# Mutating a minibinder against a PsbP C-terminal domain-containing protein

The starting design is a 70-residue minibinder that lays its third strand alongside a strand of its target, a PsbP C-terminal domain-containing protein from an unclassified Sphingopyxis.

Target sequence: MLLRELANGFQWPLASTSLFEVGKVEPDKMSGHDAVRFTFTYAVEGDQLPRKGIAKAAVVKGQLYLVSFVAPSIHYFDRDAAKVNKLLDTLKI

Starting binder sequence: QIEFPKDDLFPKYKRLRHKKTGYYYLVLRTKDGGTLSAGEFDANQKPVIDPDTGIPYPANSKPSDFEEVN

Structure prediction before any mutation:
Amino acid sequence: MLLRELANGFQWPLASTSLFEVGKVEPDKMSGHDAVRFTFTYAVEGDQLPRKGIAKAAVVKGQLYLVSFVAPSIHYFDRDAAKVNKLLDTLKI
Amino acid sequence: QIEFPKDDLFPKYKRLRHKKTGYYYLVLRTKDGGTLSAGEFDANQKPVIDPDTGIPYPANSKPSDFEEVN
């Protein structure tokens, strides 16, 4: 519940992108703490190259730990996604 | 602070410390436009994404709020 709110709140207030969408949200662990892993997509106003991201987040003792990878969604995100997922699996806090 | 094993996908990185909070931020870039970032935030304060890079920062941050550390 709280972790899904964090994933949805990853949306941004700085840029007008009505296209920011959170995709799949999954439970995960970060150094044994409960975490959330989620994907998202967005585009910047005037930019025709959409971005895709994947993130992992945990809240421990009032502190948010957030790791994210963002790349252009055409080719580059998919090329690196498997390696990034392995890195996300090995995070320590 | 968040730590990764060293990886050839991200051969160069920059570690930053927020001067007021003491929180740490790690920014790693690929040659091909990808950015991996790791950061510490207050849980009651949503991060704000720089849409061009995809890097989340604390709200109302500016570059002078950070110092590079090794």

Binder T35, S37, G39 and F41 form backbone hydrogen bonds with target V70, S68, L66 and L64, respectively. On one side of this pairing, the binder's N-terminal loop lies against the target's C-terminal region, including L87, T90 and L91. On the other, binder residues 46 to 51 reach target G9, F10, P13 and Y42.

All structures and effects described here are computed predictions, with no experimental test behind them. Each mutant is compared with the parent sequence, meaning the best design so far. Mutations always refer to binder residues.

## K46→D

K46 sits in a binder loop, against target G9. With aspartate in its place, the modelled interface improves, and the mutant becomes the parent sequence. D46 only grazes G9, so added contact does not explain the gain. The shorter side chain or reversed charge may suit this location better.

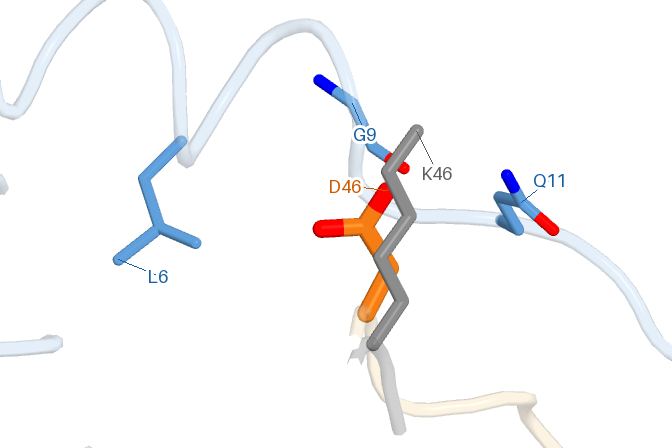
K46→D near target L6, G9 and Q11, with the old side chain in gray, the new one in orange and target residues in blue. Each close-up shows one of several predicted models, with close polar atoms joined by dashes; some don't hold up in repeat predictions, and the text doesn't count them.

## S37→F

S37, in the third strand, hydrogen-bonds to target S68 through the backbone and makes a further hydrogen bond to the same residue. Phenylalanine is predicted to be harmless but no better, so the parent sequence stays. F37 keeps the backbone pairing and trades the other bond for contact with target L66. The new hydrophobic contact may offset the lost polar one.

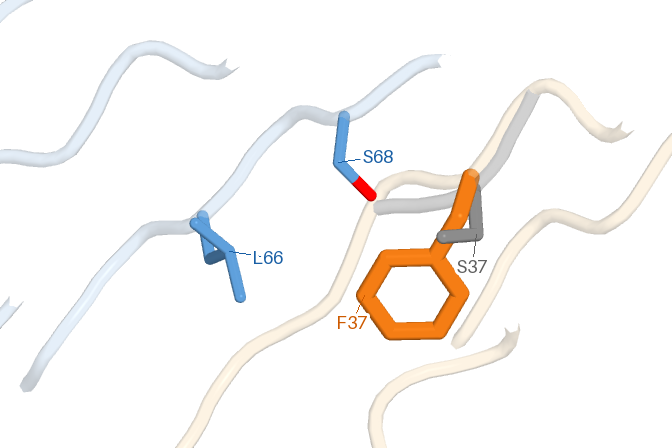
S37→F beside target L66 and S68.

## F4→L/P5→S/Y23→F/A43→F

In the N-terminal loop, F4 touches target V67, L87 and L91, and P5 touches L87 and T90. Y23, in the second strand, meets target Q63, while loop residue A43 contacts V59, G62 and Q63 and bonds to the G62 backbone.

The combination is predicted to be very harmful and is dropped. No reliable binding arrangement emerges. Shrinking F4 could weaken a hydrophobic contact, but the four effects cannot be separated.

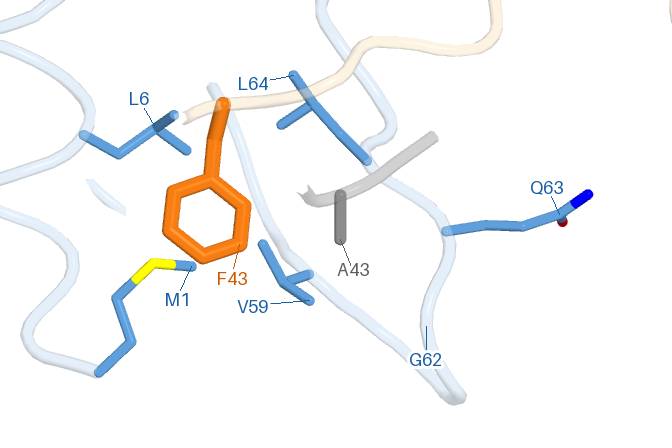
A43→F overlaid on the parent's pose, near target V59, G62, Q63 and L64.

## E40→S

E40 lies in the third strand, against target Y65. The modelled interface deteriorates sharply with serine, and glutamate is kept. S40 still touches Y65. Elsewhere, binder I2 loses target I93 and binder V48 gains target W12. A longer side chain may cover the tyrosine ring better, although these modest changes hardly explain so large an effect.

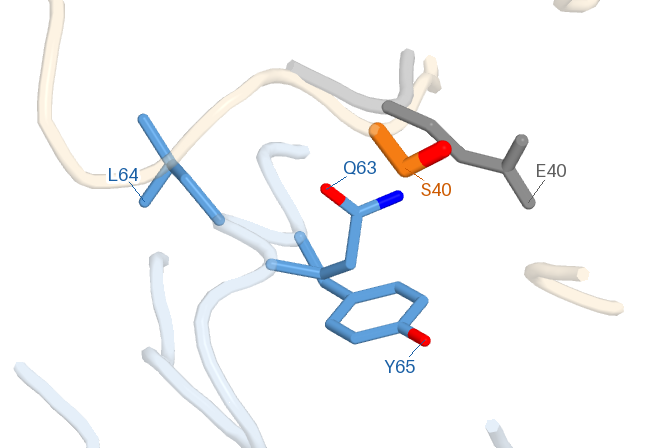
E40→S with target Q63, L64 and Y65.

## D50→R

D50, in the fourth strand, makes only glancing contact with target P13 and Y42. Arginine leaves the modelled interface essentially unchanged and is not adopted. R50 finds no lasting partner on the target, which probably explains why reversing the charge matters so little.

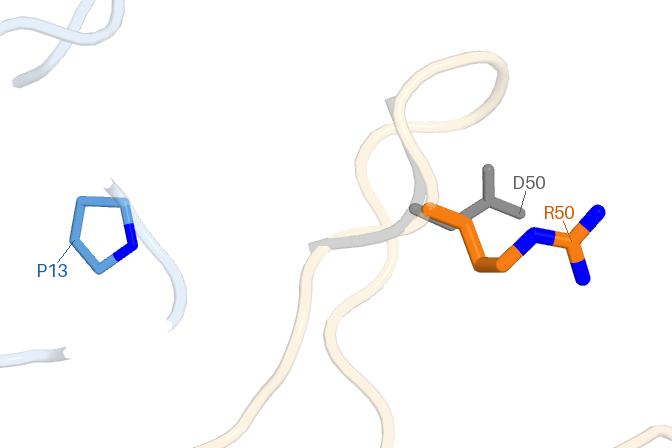
D50→R near target P13.

## L36→N

From the third strand, L36 touches target F69 and the helix residue L87. Asparagine is predicted to be strongly harmful, so leucine remains. N36 keeps F69 but loses L87, while binder D32 exchanges its packing against target R79 for a backbone hydrogen bond. The likely cost is placing a polar amide among hydrophobic side chains, where it cannot easily replace its hydrogen bonds to water.

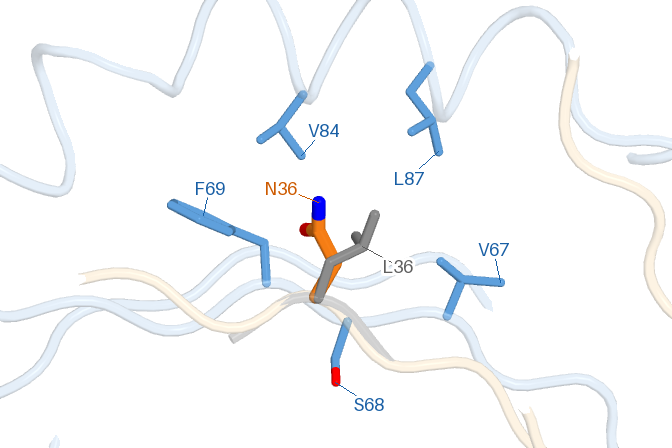
L36→N among target V67, F69, V84 and L87.

## I2→L/F4→Y/Y23→E/S37→I

I2, near the binder's N-terminus, rests against target Y65 and I93. F4 contacts target V67, L87 and L91, Y23 meets Q63, and S37 bonds to S68.

Together, the mutations make the modelled interface deteriorate severely, and none is kept. The mutant has no dependable placement on the target. Tyrosine's hydroxyl may fit poorly in the nonpolar surroundings of position 4, but any of the other changes could contribute.

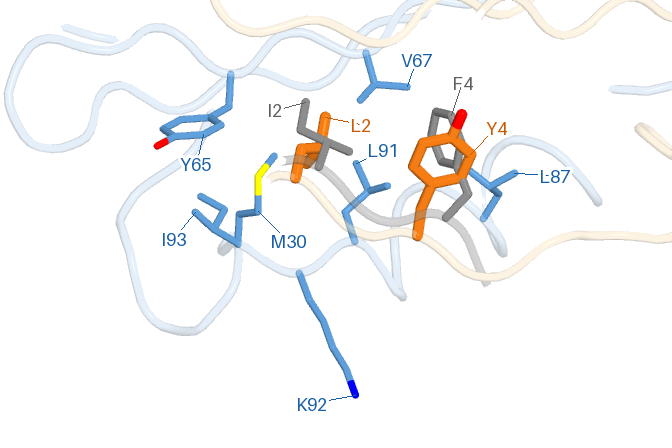
I2→L and F4→Y near target Y65, V67, L87, L91 and I93.

## F41→N

F41, in the third strand, bonds to the backbone of target L64 and lies against both L64 and L66. A large deterioration of the modelled interface follows the change to asparagine, and the parent sequence stands. N41 preserves the backbone bond but loses the packing against the leucines, and binder P47 also loses L66. Strand pairing alone appears insufficient here without a hydrophobic side chain over it.

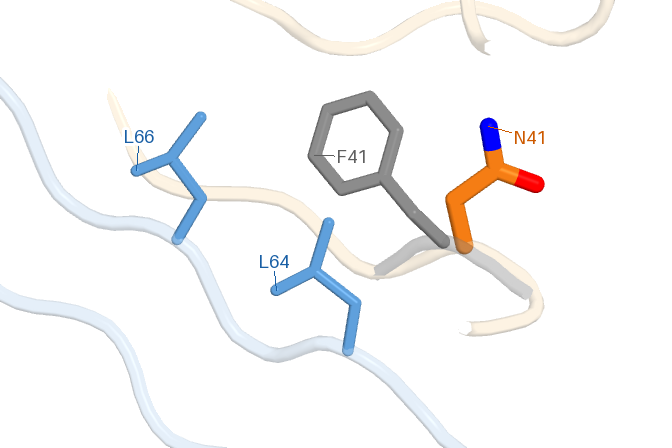
F41→N beside target L64 and L66.

## E3→V/Y23→I/E40→M/P51→Q

E3, in the N-terminal loop, bonds to the backbone of target K92. Y23 touches target Q63 and E40 touches Y65. Loop residue P51 contacts target P13 and T17 and makes a backbone hydrogen bond to Y42.

This set is predicted to be harmful and is discarded. V3 and Q51 keep their hydrogen bonds, but Q51 exchanges P13 for V44. I23 loses Q63, which M40 now reaches along with Y65. Binder I49 gains target L14, while binder P47 and V48 lose target L66 and P13. Looser packing in this stretch may outweigh the gains, though no single mutation can be blamed.

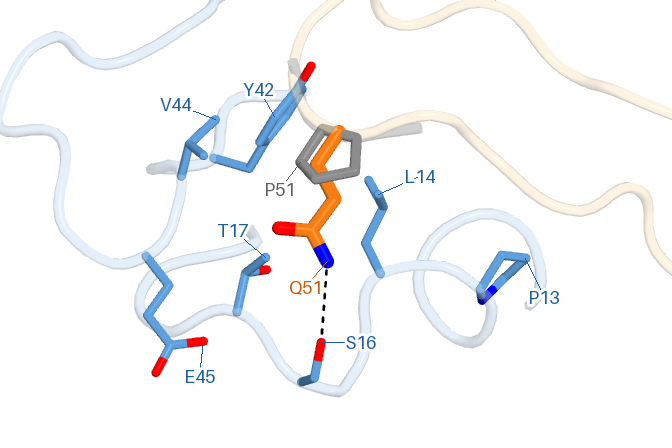
P51→Q with target P13, T17, Y42 and V44.

## I2→L/F4→L/A38→K/P56→I

I2 contacts target Y65 and I93, and F4 contacts V67, L87 and L91. A38, in the third strand, also touches target V67, while P56, in the fifth, touches L66.

The modelled interface deteriorates, leaving the parent sequence in place. L4 makes no stable contact, and L2 shifts onto V67 and L91. K38 retains V67, and I56 moves to S68. Binder L36, A43 and I49 gain contacts, but the Y23 and P47 contacts with target Q63 and L66 disappear, as does the additional S37 hydrogen bond. Losing the aromatic ring at position 4 is one plausible cause among several.

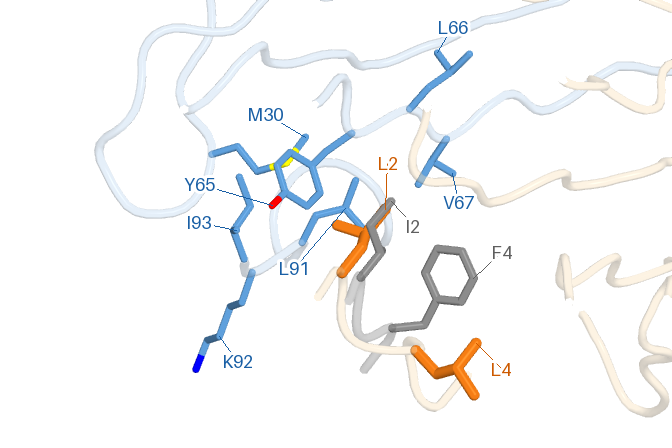
I2→L and F4→L near target Y65, V67, L91 and I93.

## L36→Q

L36 spans target F69 and L87 in the parent sequence. Glutamine is predicted to be very harmful and is rejected, with no convincing complex obtained. It is longer than asparagine yet also fails, which suggests that polarity, more than reach, is the difficulty.

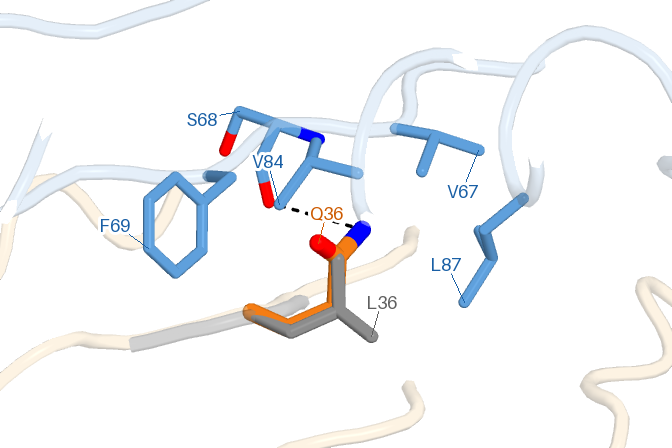
L36→Q among target V67, F69, V84 and L87.

## Q1→M/G33→W/S37→H/A43→L

The N-terminal Q1 brushes target K92 and I93, and G33, in the third strand, brushes V70, A71 and P72. S37 bonds to target S68, and A43 sits against V59, G62 and Q63.

The modelled interface deteriorates drastically, so all four are abandoned. The binder's position becomes uncertain. Tryptophan might crowd the space around G33 or disfavor a backbone shape that glycine allows, but this remains conjecture.

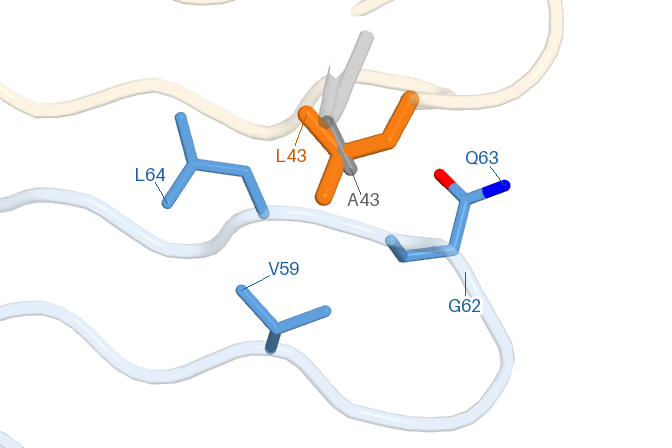
A43→L beside target V59, G62, Q63 and L64.

## P5→S/T35→I/A43→Y/I49→L

P5 touches target L87 and T90, and T35 pairs with the V70 backbone. A43 contacts target V59, G62 and Q63. I49, in the fourth strand, lies against target F10, W12 and F40.

These mutations are predicted to be helpful, and all four enter the parent sequence alongside D46. S5 forms a backbone hydrogen bond with target T90 and touches K92. I35 and Y43 preserve their backbone bonds, with Y43 resting against V59 and G62, and L49 contacts W12 and Y42. Binder F4 gives up target V67 and L87 for T90, binder F10 loses L87, and binder T30 gains target F69.

Unlike proline, serine has a backbone NH to donate, which may help secure the loop. Credit nevertheless belongs to the group, particularly as P5→S also appeared in an earlier, harmful combination.

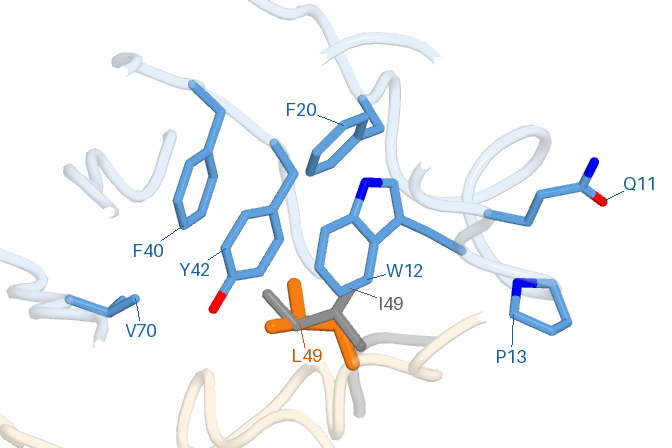
I49→L near target W12, F20, F40 and Y42.

## F4→S/V48→A/L49→I/P51→F

F4 now touches target T90 and L91. In the fourth strand, V48 meets target P13 and L49 meets W12 and Y42, while nearby P51 hydrogen-bonds to Y42 through its backbone.

A severely harmful effect is predicted, and the parent sequence is retained. No trustworthy arrangement is found. Shrinking F4 and V48 removes hydrophobic surface on both flanks of the strand pairing, which could explain part of the loss.

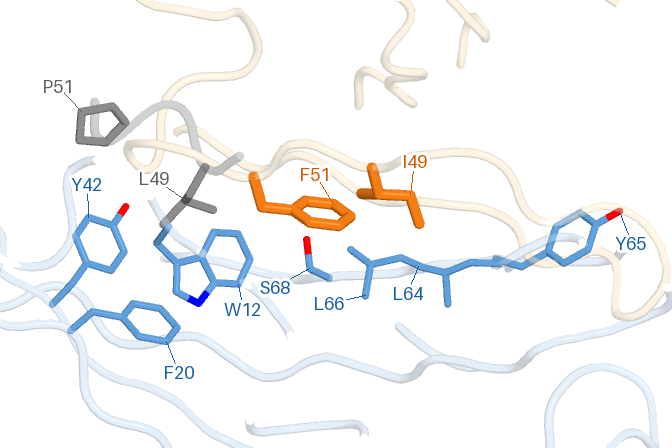
P51→F and L49→I overlaid on the parent's pose, with target W12, F20, Y42 and L66.

## G34→A/S37→K/D46→Y/D52→E

G34, in the third strand, lightly contacts target F69, V70 and A71, and S37 bonds to S68. Among the loop residues, D46 now touches target Q11 and D52 grazes V44.

Here the modelled interface deteriorates greatly, and nothing is carried forward. Without a well-defined complex, the cause is unclear. Bulk at position 37 is an unlikely explanation by itself, since phenylalanine was tolerated there.

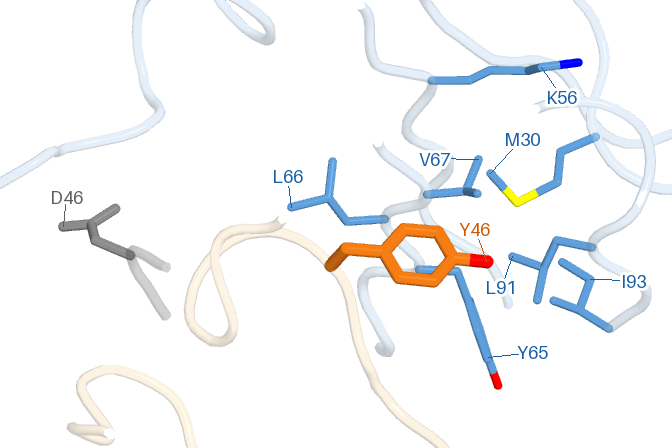
D46→Y overlaid on the parent's pose, with target M30, K56, Y65 and L66.

## S5→E

S5 bonds to the backbone of target T90 and rests against K92. Glutamate is predicted to be harmful, so serine stays. E5 touches T90 but loses the hydrogen bond and the K92 contact, forming no salt bridge with that lysine. Binder F4 loses T90, while binder L9 and F10 regain target K83 and L87. Glutamate also has a backbone NH, so serine's small side chain may be what lets the loop adopt its bonded position.

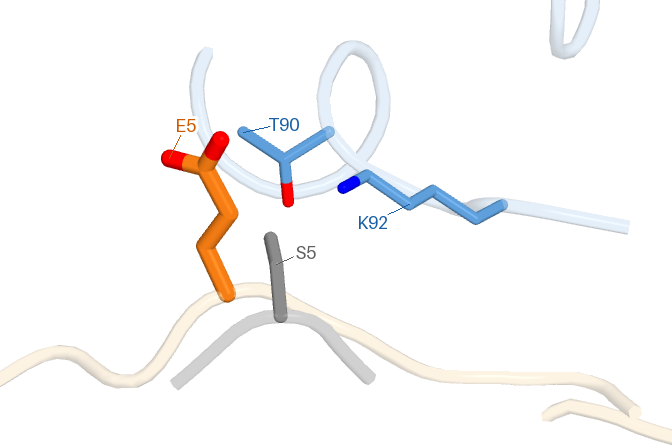
S5→E with target T90 and K92.

## L36→M/S37→V/A38→S/Y43→F

Along the third strand, L36 contacts target F69 and L87, S37 bonds to S68, and A38 touches V67 and L91. Y43 lies against target V59 and G62 and bonds to the G62 backbone.

The combination is predicted to be highly harmful and is set aside. It yields no credible binding arrangement. Altering three consecutive residues may disturb the paired strand, and S38 brings a hydroxyl to a nonpolar site, but the individual effects are unresolved.

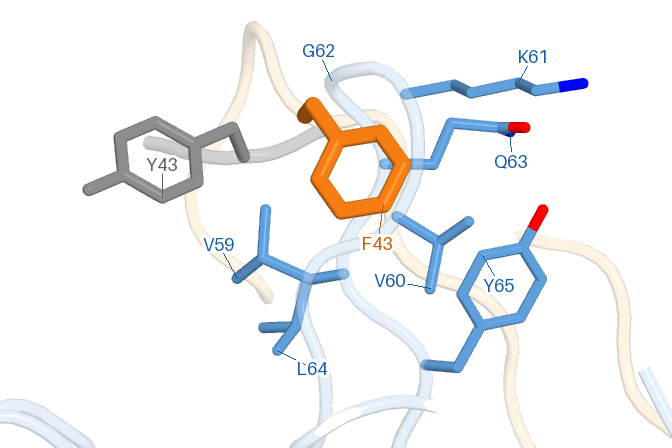
Y43→F overlaid on the parent's pose, near target V59, K61, G62 and Q63.

## What the predictions favor

The best design carries P5→S/T35→I/A43→Y/K46→D/I49→L. Its modelled interface is greatly improved over the starting one and is predicted with confidence.

Final binder sequence: QIEFSKDDLFPKYKRLRHKKTGYYYLVLRTKDGGILSAGEFDYNQDPVLDPDTGIPYPANSKPSDFEEVN

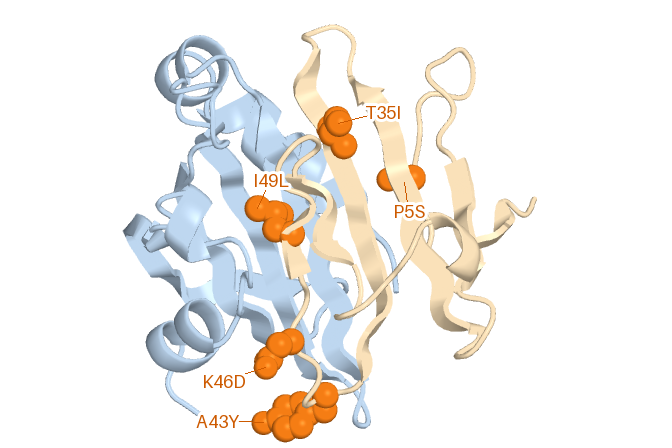
The final complex, with the target in pale blue, the binder in pale orange and side chains that differ from the start as orange spheres.

The predictions favor a binder strand paired with target L64 to V70 and supported by hydrophobic side chains. The clearest preferences are leucine at binder position 36, against target F69 and L87, and phenylalanine at 41, against target L64 and L66. Glutamate at 40, beside target Y65, is much preferred to serine.

On the flanks, they favor serine over glutamate at binder position 5, near target T90, and aspartate over lysine at 46. Binder I35, Y43 and L49 are supported only as part of a group. Binder F4, against target T90 and L91, seems worth keeping, since every mutant replacing it fares worse, though always with other mutations present.

Binder position 37 tolerates phenylalanine and position 50 tolerates arginine, without predicted gain. The changes to avoid most are polar amides at 36 or 41 and shortening 40 to serine.